Mutating a minibinder against a DUF2383 domain-containing protein

The target, a DUF2383 domain-containing protein from Flavobacteriia: MKQTTAEAAREQSHIDIVNNLQGILEKNYDAEEGYKEAMLKADNSYLKDYLKNKAATRATFATEISDIILKLNETPKESGSTKGSIHRTWMSIKDAFSSNSDEGILEECIRGDKASIEEYNEVMENQAFPVEITSVLTNQLLQVKKSVNDIKKIEDLF

The starting minibinder, 64 residues long: DRSRSRRLEFRFEKPRLLFIFLRFVAPAIQRAENSGGENRRRQRRHAIFLIRRVFRLEIFLFGP

The two are predicted to dock like this:
Amino acid sequence: MKQTTAEAAREQSHIDIVNNLQGILEKNYDAEEGYKEAMLKADNSYLKDYLKNKAATRATFATEISDIILKLNETPKESGSTKGSIHRTWMSIKDAFSSNSDEGILEECIRGDKASIEEYNEVMENQAFPVEITSVLTNQLLQVKKSVNDIKKIEDLF
Amino acid sequence: DRSRSRRLEFRFEKPRLLFIFLRFVAPAIQRAENSGGENRRRQRRHAIFLIRRVFRLEIFLFGP
Repeated sequence: MKQTTAEAAREQSHIDIVNNLQGILEKNYDAEEGYKEAMLKADNSYLKDYLKNKAATRATFATEISDIILKLNETPKESGSTKGSIHRTWMSIKDAFSSNSDEGILEECIRGDKASIEEYNEVMENQAFPVEITSVLTNQLLQVKKSVNDIKKIEDLF
Repeated sequence: DRSRSRRLEFRFEKPRLLFIFLRFVAPAIQRAENSGGENRRRQRRHAIFLIRRVFRLEIFLFGP
């Protein structure tokens, strides 16, 4: 069966949408792991609780994106980037852990959140998603933005 | 109010796990039961994966 030009365009759009969602999914798995590592290194109990909640939030985002990919009849990835790739998003957070400063850990986690905001913006600017998918991604983006706006320094956790 | 701050943060963690189970795991199980072929296999794998994630998150949030 020969594929029409319109059918080819829809097939390519599906491929692009899924690939971009898999990319965001990977980023959220990476962020979840980053917050877990930060939590293990943090000393202050309020900071530990904040980091636990951030990890849980990213796990929820990953679950939401996985569900979308599954509804598109594709198999969602089940883990983040390879070890080499994970360092690009959260490498500075790992370096901050060696300093063992709670303030430093929080600062680097906020930097990771800001990177996520840029990644979400980049994907949504370069890929047209159906409105149902855009709604989910926008809600996730707004949650990350609110977190960065509400918590800027360790005193904000008290 | 330090006491109020701490209580709010702890409470948030438990409702989140239940929310994940009710919102995503249960429907995934139901979709797997109502599907066939490759889609059934996909849905079943996803449901198992979500159950494992909820378990790992519970250990992380409330373990040593």

The site is a largely helical surface of the target, with charged, polar and nonpolar patches, and the binder lays two helices against it. All structures and outcomes here are computed, and none has been tested by experiment. Each candidate is made from and compared with the parent sequence, the best design up to that point. Residues are the binder's unless marked as the target's.

1. In the second helix, Q43 rests on target L70, while R53 touches target Y29, forms a salt bridge with target E32 and hydrogen-bonds to the backbone of target A59. Does Q43F with R53K make a better binder? No, it is predicted to be on par with the parent sequence, which stays. F43 still meets target L70, and K53 keeps the salt bridge and leans on target A59. Preserving the charge pair may explain the tolerance.

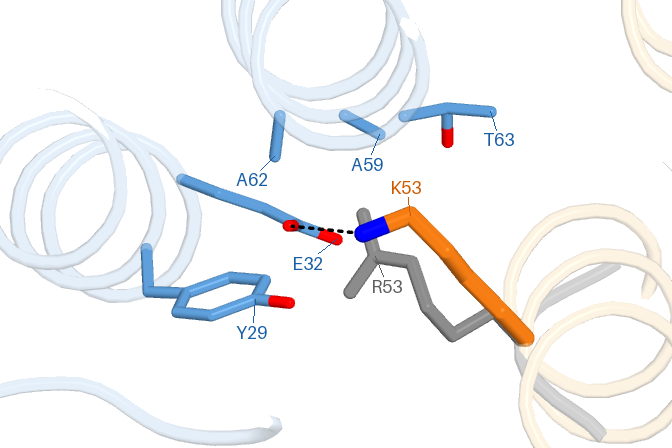
R53K beside target Y29, E32 and A59, with the old side chain gray, the new one orange and target residues blue. In every panel, a dashed line is a polar contact in that particular model; the text goes by what most predictions agree on, which may be fewer bonds.

2. What should we anticipate from H46F, where the second-helix histidine lies against target S66 and L70? A predicted improvement, so H46F is carried forward. F46 has the same neighbors, and its more hydrophobic ring probably suits the leucine better.

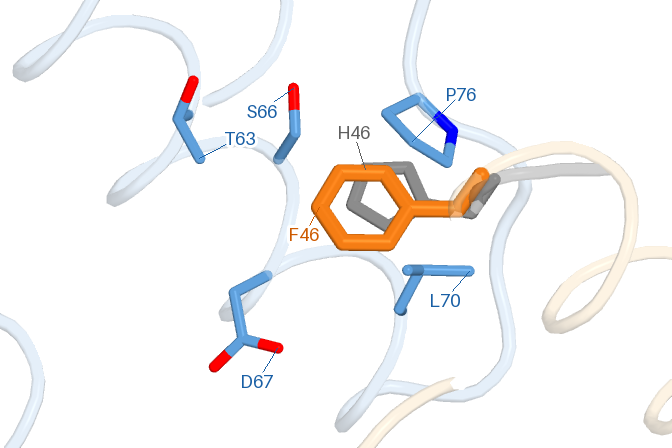
H46F near target S66, L70 and P76.

3. In the first helix, R16 grazes target T57 and R31 forms a salt bridge with target D67. Should R16Y with R31P bind worse? Yes, it is expected to, and the pair is dropped. The binder repositions, with Y16 touching target T60 and hydrogen-bonding to target T63. P31 makes no lasting contact, although R23 now pairs with target D67. Proline removes a charge and may distort the helix, but the two mutations' effects cannot be separated.

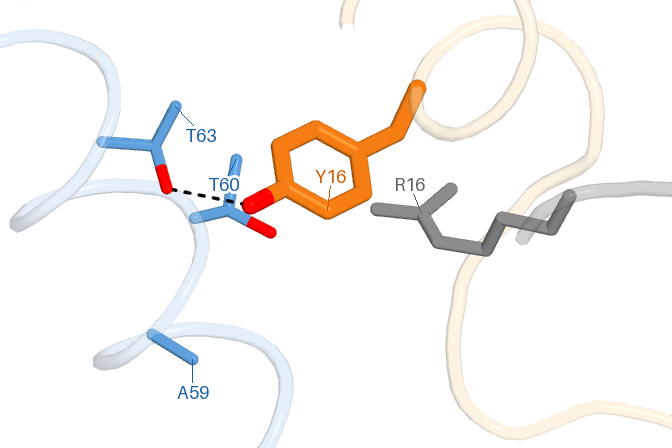
R16Y near target T60 and T63, with the old binder superimposed on the new pose.

4. F12, in the first helix, contacts target N53 and A56, while R42, in the second, lies along target loop residues N73, E74 and T75 and hydrogen-bonds to the loop's backbone. Does binding drop with F12M and R42T? Yes, predicted binding drops sharply, and neither is kept. The binder moves, M12 has no stable partner, and T42 only brushes target L70. Threonine is probably too short to reach the loop, and losing the aromatic ring may add to the cost.

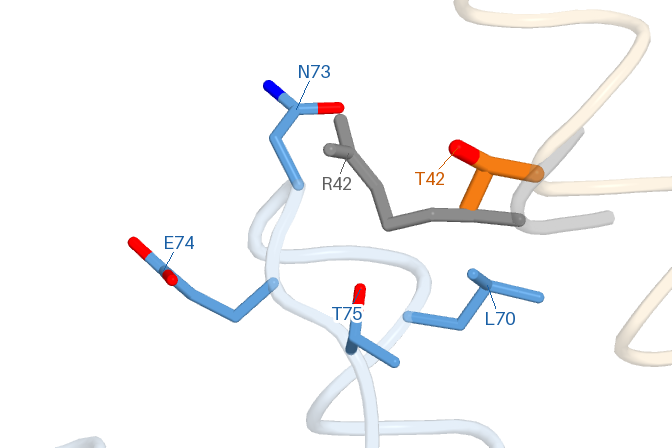
R42T near target L70, N73, E74 and T75.

5. What happens with E9R, at a first-helix position that has no persistent target contact in the parent sequence? Modelled binding probably stays level, and the parent sequence stands. R9 sits near the positive target K146, but any repulsion appears to cost little.

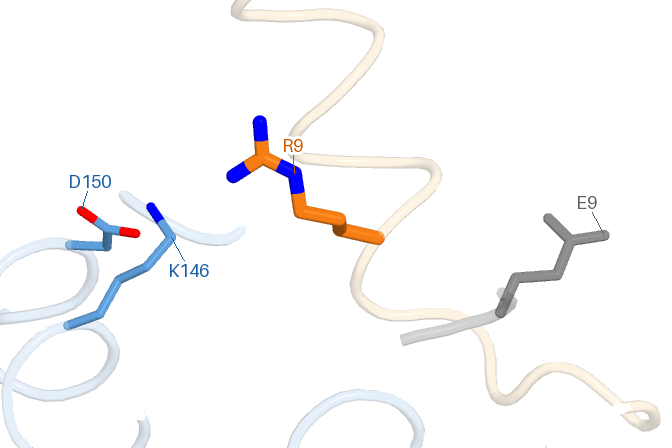
E9R near target K146 and D150, with the old binder superimposed on the new pose.

6. If we make R31K, replacing the arginine that pairs with target D67, do we lose affinity? Yes, predicted affinity falls, so R31 stays. K31 lies near the like-charged target K71 without forming the salt bridge, and F12 loses its contacts too. Positive charge alone seems insufficient here: arginine's longer reach and broad guanidinium group may be what engage the aspartate.

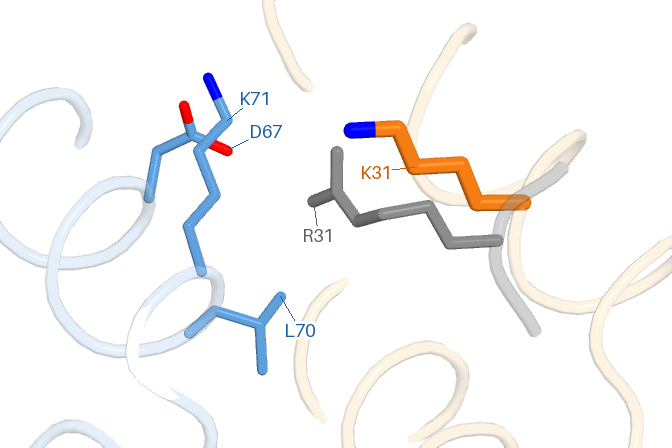
R31K near target D67, L70 and K71.

7. Is a candidate with F21A and P27R, both at first-helix positions lacking regular target contact, a better binder? Yes, it is predicted to be, and it becomes the parent sequence. A21 remains unengaged, while R27 forms a salt bridge with target D67 despite the nearby target K71. As the binder resettles, K14 pairs with target D49, F10 reaches target L157 and F12 loses its contacts. The added salt bridges and the removal of a helix proline could both help, though neither mutation is tested alone.

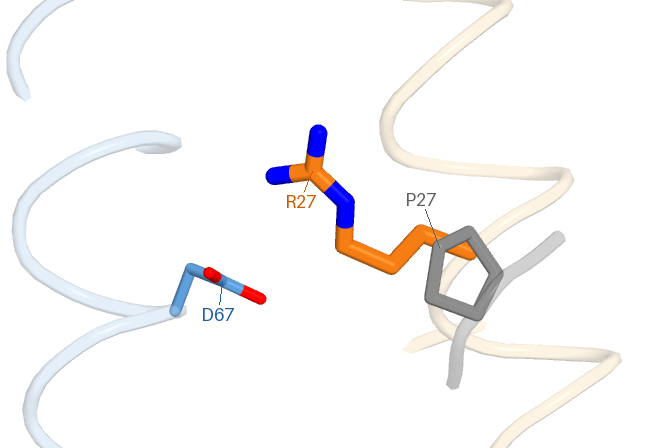
P27R beside target D67.

8. Early in the first helix, R6 skims target D150, I151 and D156, and E9 skims target K146. What would we expect from R6W with E9R? Essentially no change in computed binding, so the pair is set aside. W6 nestles against target D49, Y50, N53, I151 and L157, while R9 finds no regular partner. Losses elsewhere, including F10's contact with target L157, may offset the new packing.

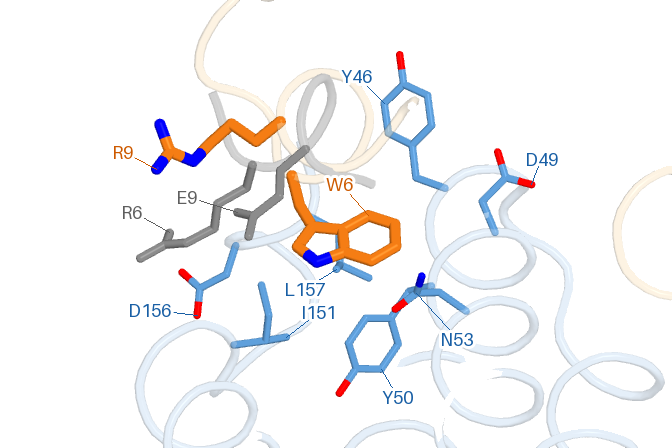
R6W and E9R with target D49, Y50, N53, I151 and L157.

9. R6 and E9 have only those light contacts, while F10 touches target L157 and hydrogen-bonds through its backbone to target N53. Should R6W, E9R and F10Y together bind worse? No, they are predicted to bind better, and all three are kept. W6 lies against target Y50, I151 and L157, R9 grazes target D150, and Y10 lightly meets target N53, K146 and D150. K14 gains a hydrogen bond to target N53. Only F10Y distinguishes this candidate from the previous one, so it appears to help in this background, perhaps because its hydroxyl suits the polar surroundings.

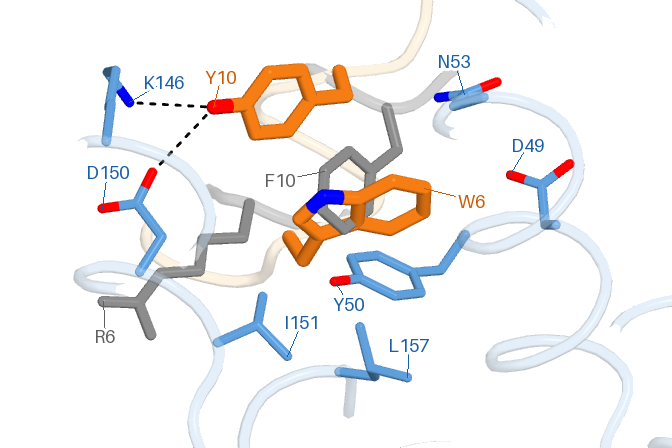
R6W and F10Y with target Y50, K146, D150, I151 and L157.

10. L17, in the first helix, covers target A56 and T57, and F60, late in the second, sits among target K36, M39, K52 and A55. Does binding drop with L17V and F60W? Yes, predicted binding drops steeply, and both are discarded. The binder cannot be placed reliably, so there are no new contacts to interpret. Tryptophan might crowd the phenylalanine's niche, while valine is shorter than leucine and less suited to a helix.

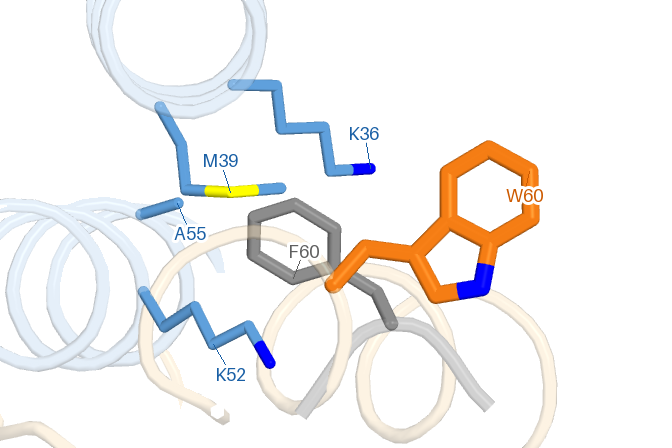
F60W near target K36, M39, K52 and A55, with the candidate superimposed on the earlier design's pose.

11. E13 rests against target N53, and R31 pairs with target D67. What happens when the binder carries E13S and R31W? Modelled binding deteriorates greatly, and the parent sequence stays. S13 disengages, and W31 lies across target D67, L70 and K71 with no salt bridge. K14 also loses its hold on target D49, K52 and N53. Aromatic packing apparently cannot replace these interactions, though either mutation could be responsible.

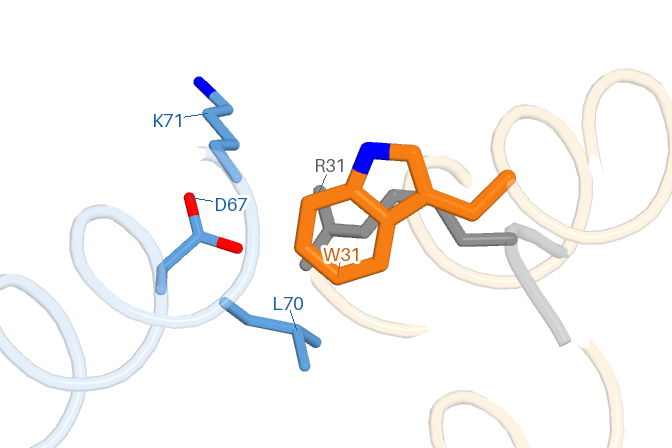
R31W near target D67, L70 and K71.

12. K14, in the first helix, forms a salt bridge with target D49, touches target K52 and hydrogen-bonds to target N53. Does K14R cost affinity? Yes, computed affinity falls, so lysine is retained. R14 keeps the salt bridge but loses the hydrogen bond and brings its charge close to target K52, while E13 slips off target N53. Lysine's smaller tip probably fits this mixed-charge patch better.

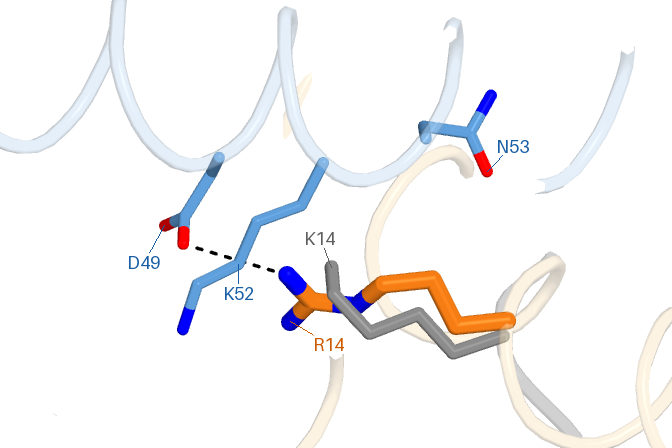
K14R near target D49, K52 and N53.

13. In the second helix, L57 contacts target A56, and F60 contacts target K36, M39, K52 and A55. Do L57Y and F60Y make a better binder? No, a far poorer one is predicted, and neither is adopted. Y57 meets target A59 and hydrogen-bonds to its backbone, but Y60 retains only target K36. The added bulk and hydroxyls may disrupt a close nonpolar fit.

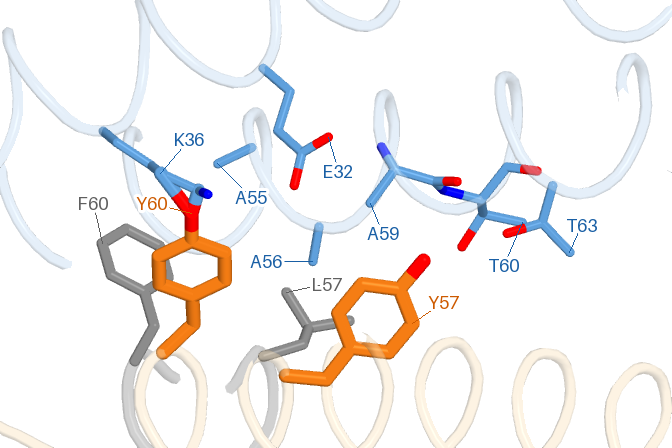
L57Y and F60Y with target K36, A55, A56 and A59.

14. What should we anticipate from K14R with L17Q, given that K14 engages target D49, K52 and N53, and L17 covers target A56 and T57? A predicted decline, leaving the parent sequence in place. R14 again pairs with target D49 close to target K52. Q17 still touches target A56 and adds hydrogen bonds to target T57 and T60. K14R alone already lowers predicted binding, so L17Q seems not to rescue it, but its own effect is unclear.

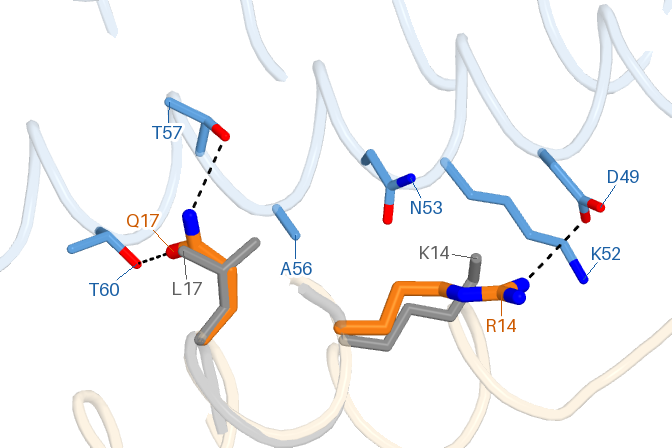
K14R and L17Q with target D49, K52, A56, T57 and T60.

15. In the second helix, Q43 now only brushes target L70, and E58 has no consistent target contact. Should Q43N with E58S bind worse? No, it is expected to bind better, and both are carried forward. N43 and S58 engage the target as little as their predecessors, while F49 loses touch with target Y29 and L61 loses a backbone hydrogen bond to target K52. The contacts do not explain the gain.

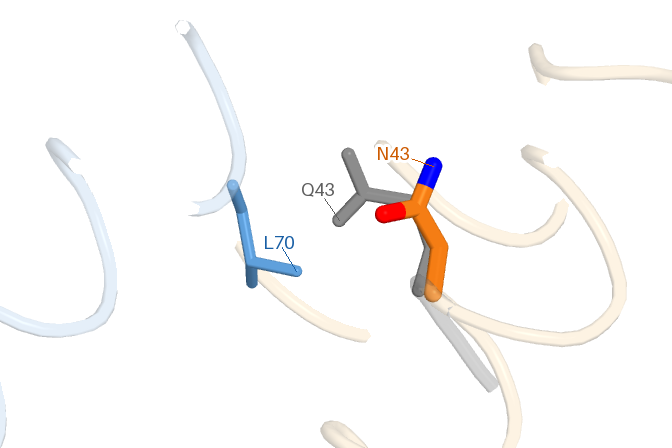
Q43N beside target L70.

16. Along the first helix, E13 touches target N53, and F24 spreads over target T63, E64 and D67. Does binding drop with E13A and F24A? Yes, it drops in the prediction, and the pair is rejected. The binder sits differently, with A13 skimming target N53, A56 and T60, and A24 retaining only target D67. Y10 loses hydrogen bonds to target K146 and D150, and K14 loses its salt bridge. The larger side chains probably help seat the helix, though their separate shares are unknown.

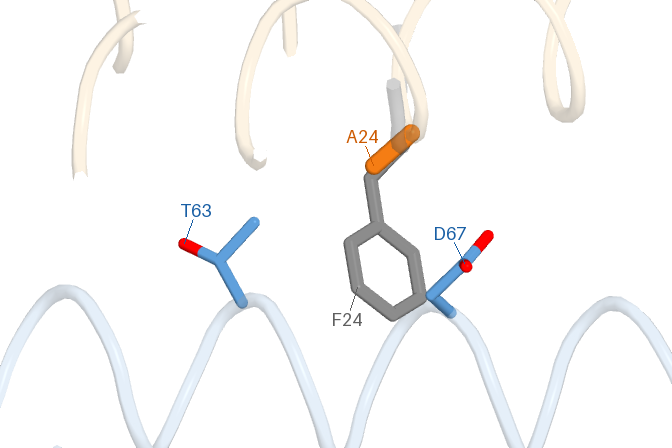
F24A near target T63 and D67, with the old binder superimposed on the new pose.

The best design overall is candidate 15: DRSRSWRLRYRFEKPRLLFIALRFVARAIQRAENSGGENRRRNRRFAIFLIRRVFRLSIFLFGP

It carries R6W, E9R, F10Y, F21A, P27R, Q43N, H46F and E58S. Its interface is modelled with confidence, and it is predicted to bind far better than the starting design.

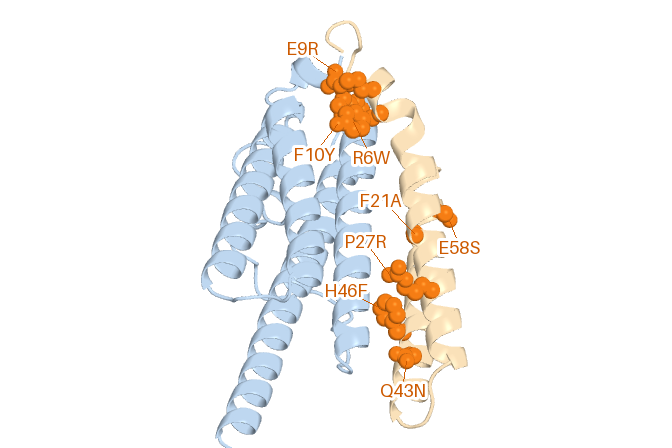
The final complex, with the target pale blue, the binder pale orange and the side chains that differ from the start as orange spheres.

What does this target want from a binder? Along the first helix, the predictions favor tryptophan at 6, against target Y50, I151 and L157, when it is accompanied by tyrosine at 10, which hydrogen-bonds to target K146 and D150. They favor lysine at 14 for target D49 and N53, and arginines at 27 and 31 for target D67. Between these, E13, L17 and F24 supply packing.

Along the second helix, they favor a long arginine at 42 reaching the target loop, phenylalanine at 46 over target L70, and nonpolar L57 and F60 around target A56, A55 and M39. Position 53 pairs with target E32 and appears to accept either arginine or lysine.

The clearest changes to avoid are K14R and R31K, each of which preserves charge yet lowers predicted binding. With less certainty, because the mutations come in pairs, the predictions also disfavor proline or tryptophan at 31, smaller side chains at 13, 24 and 42, and bulkier or more polar ones at 57 and 60.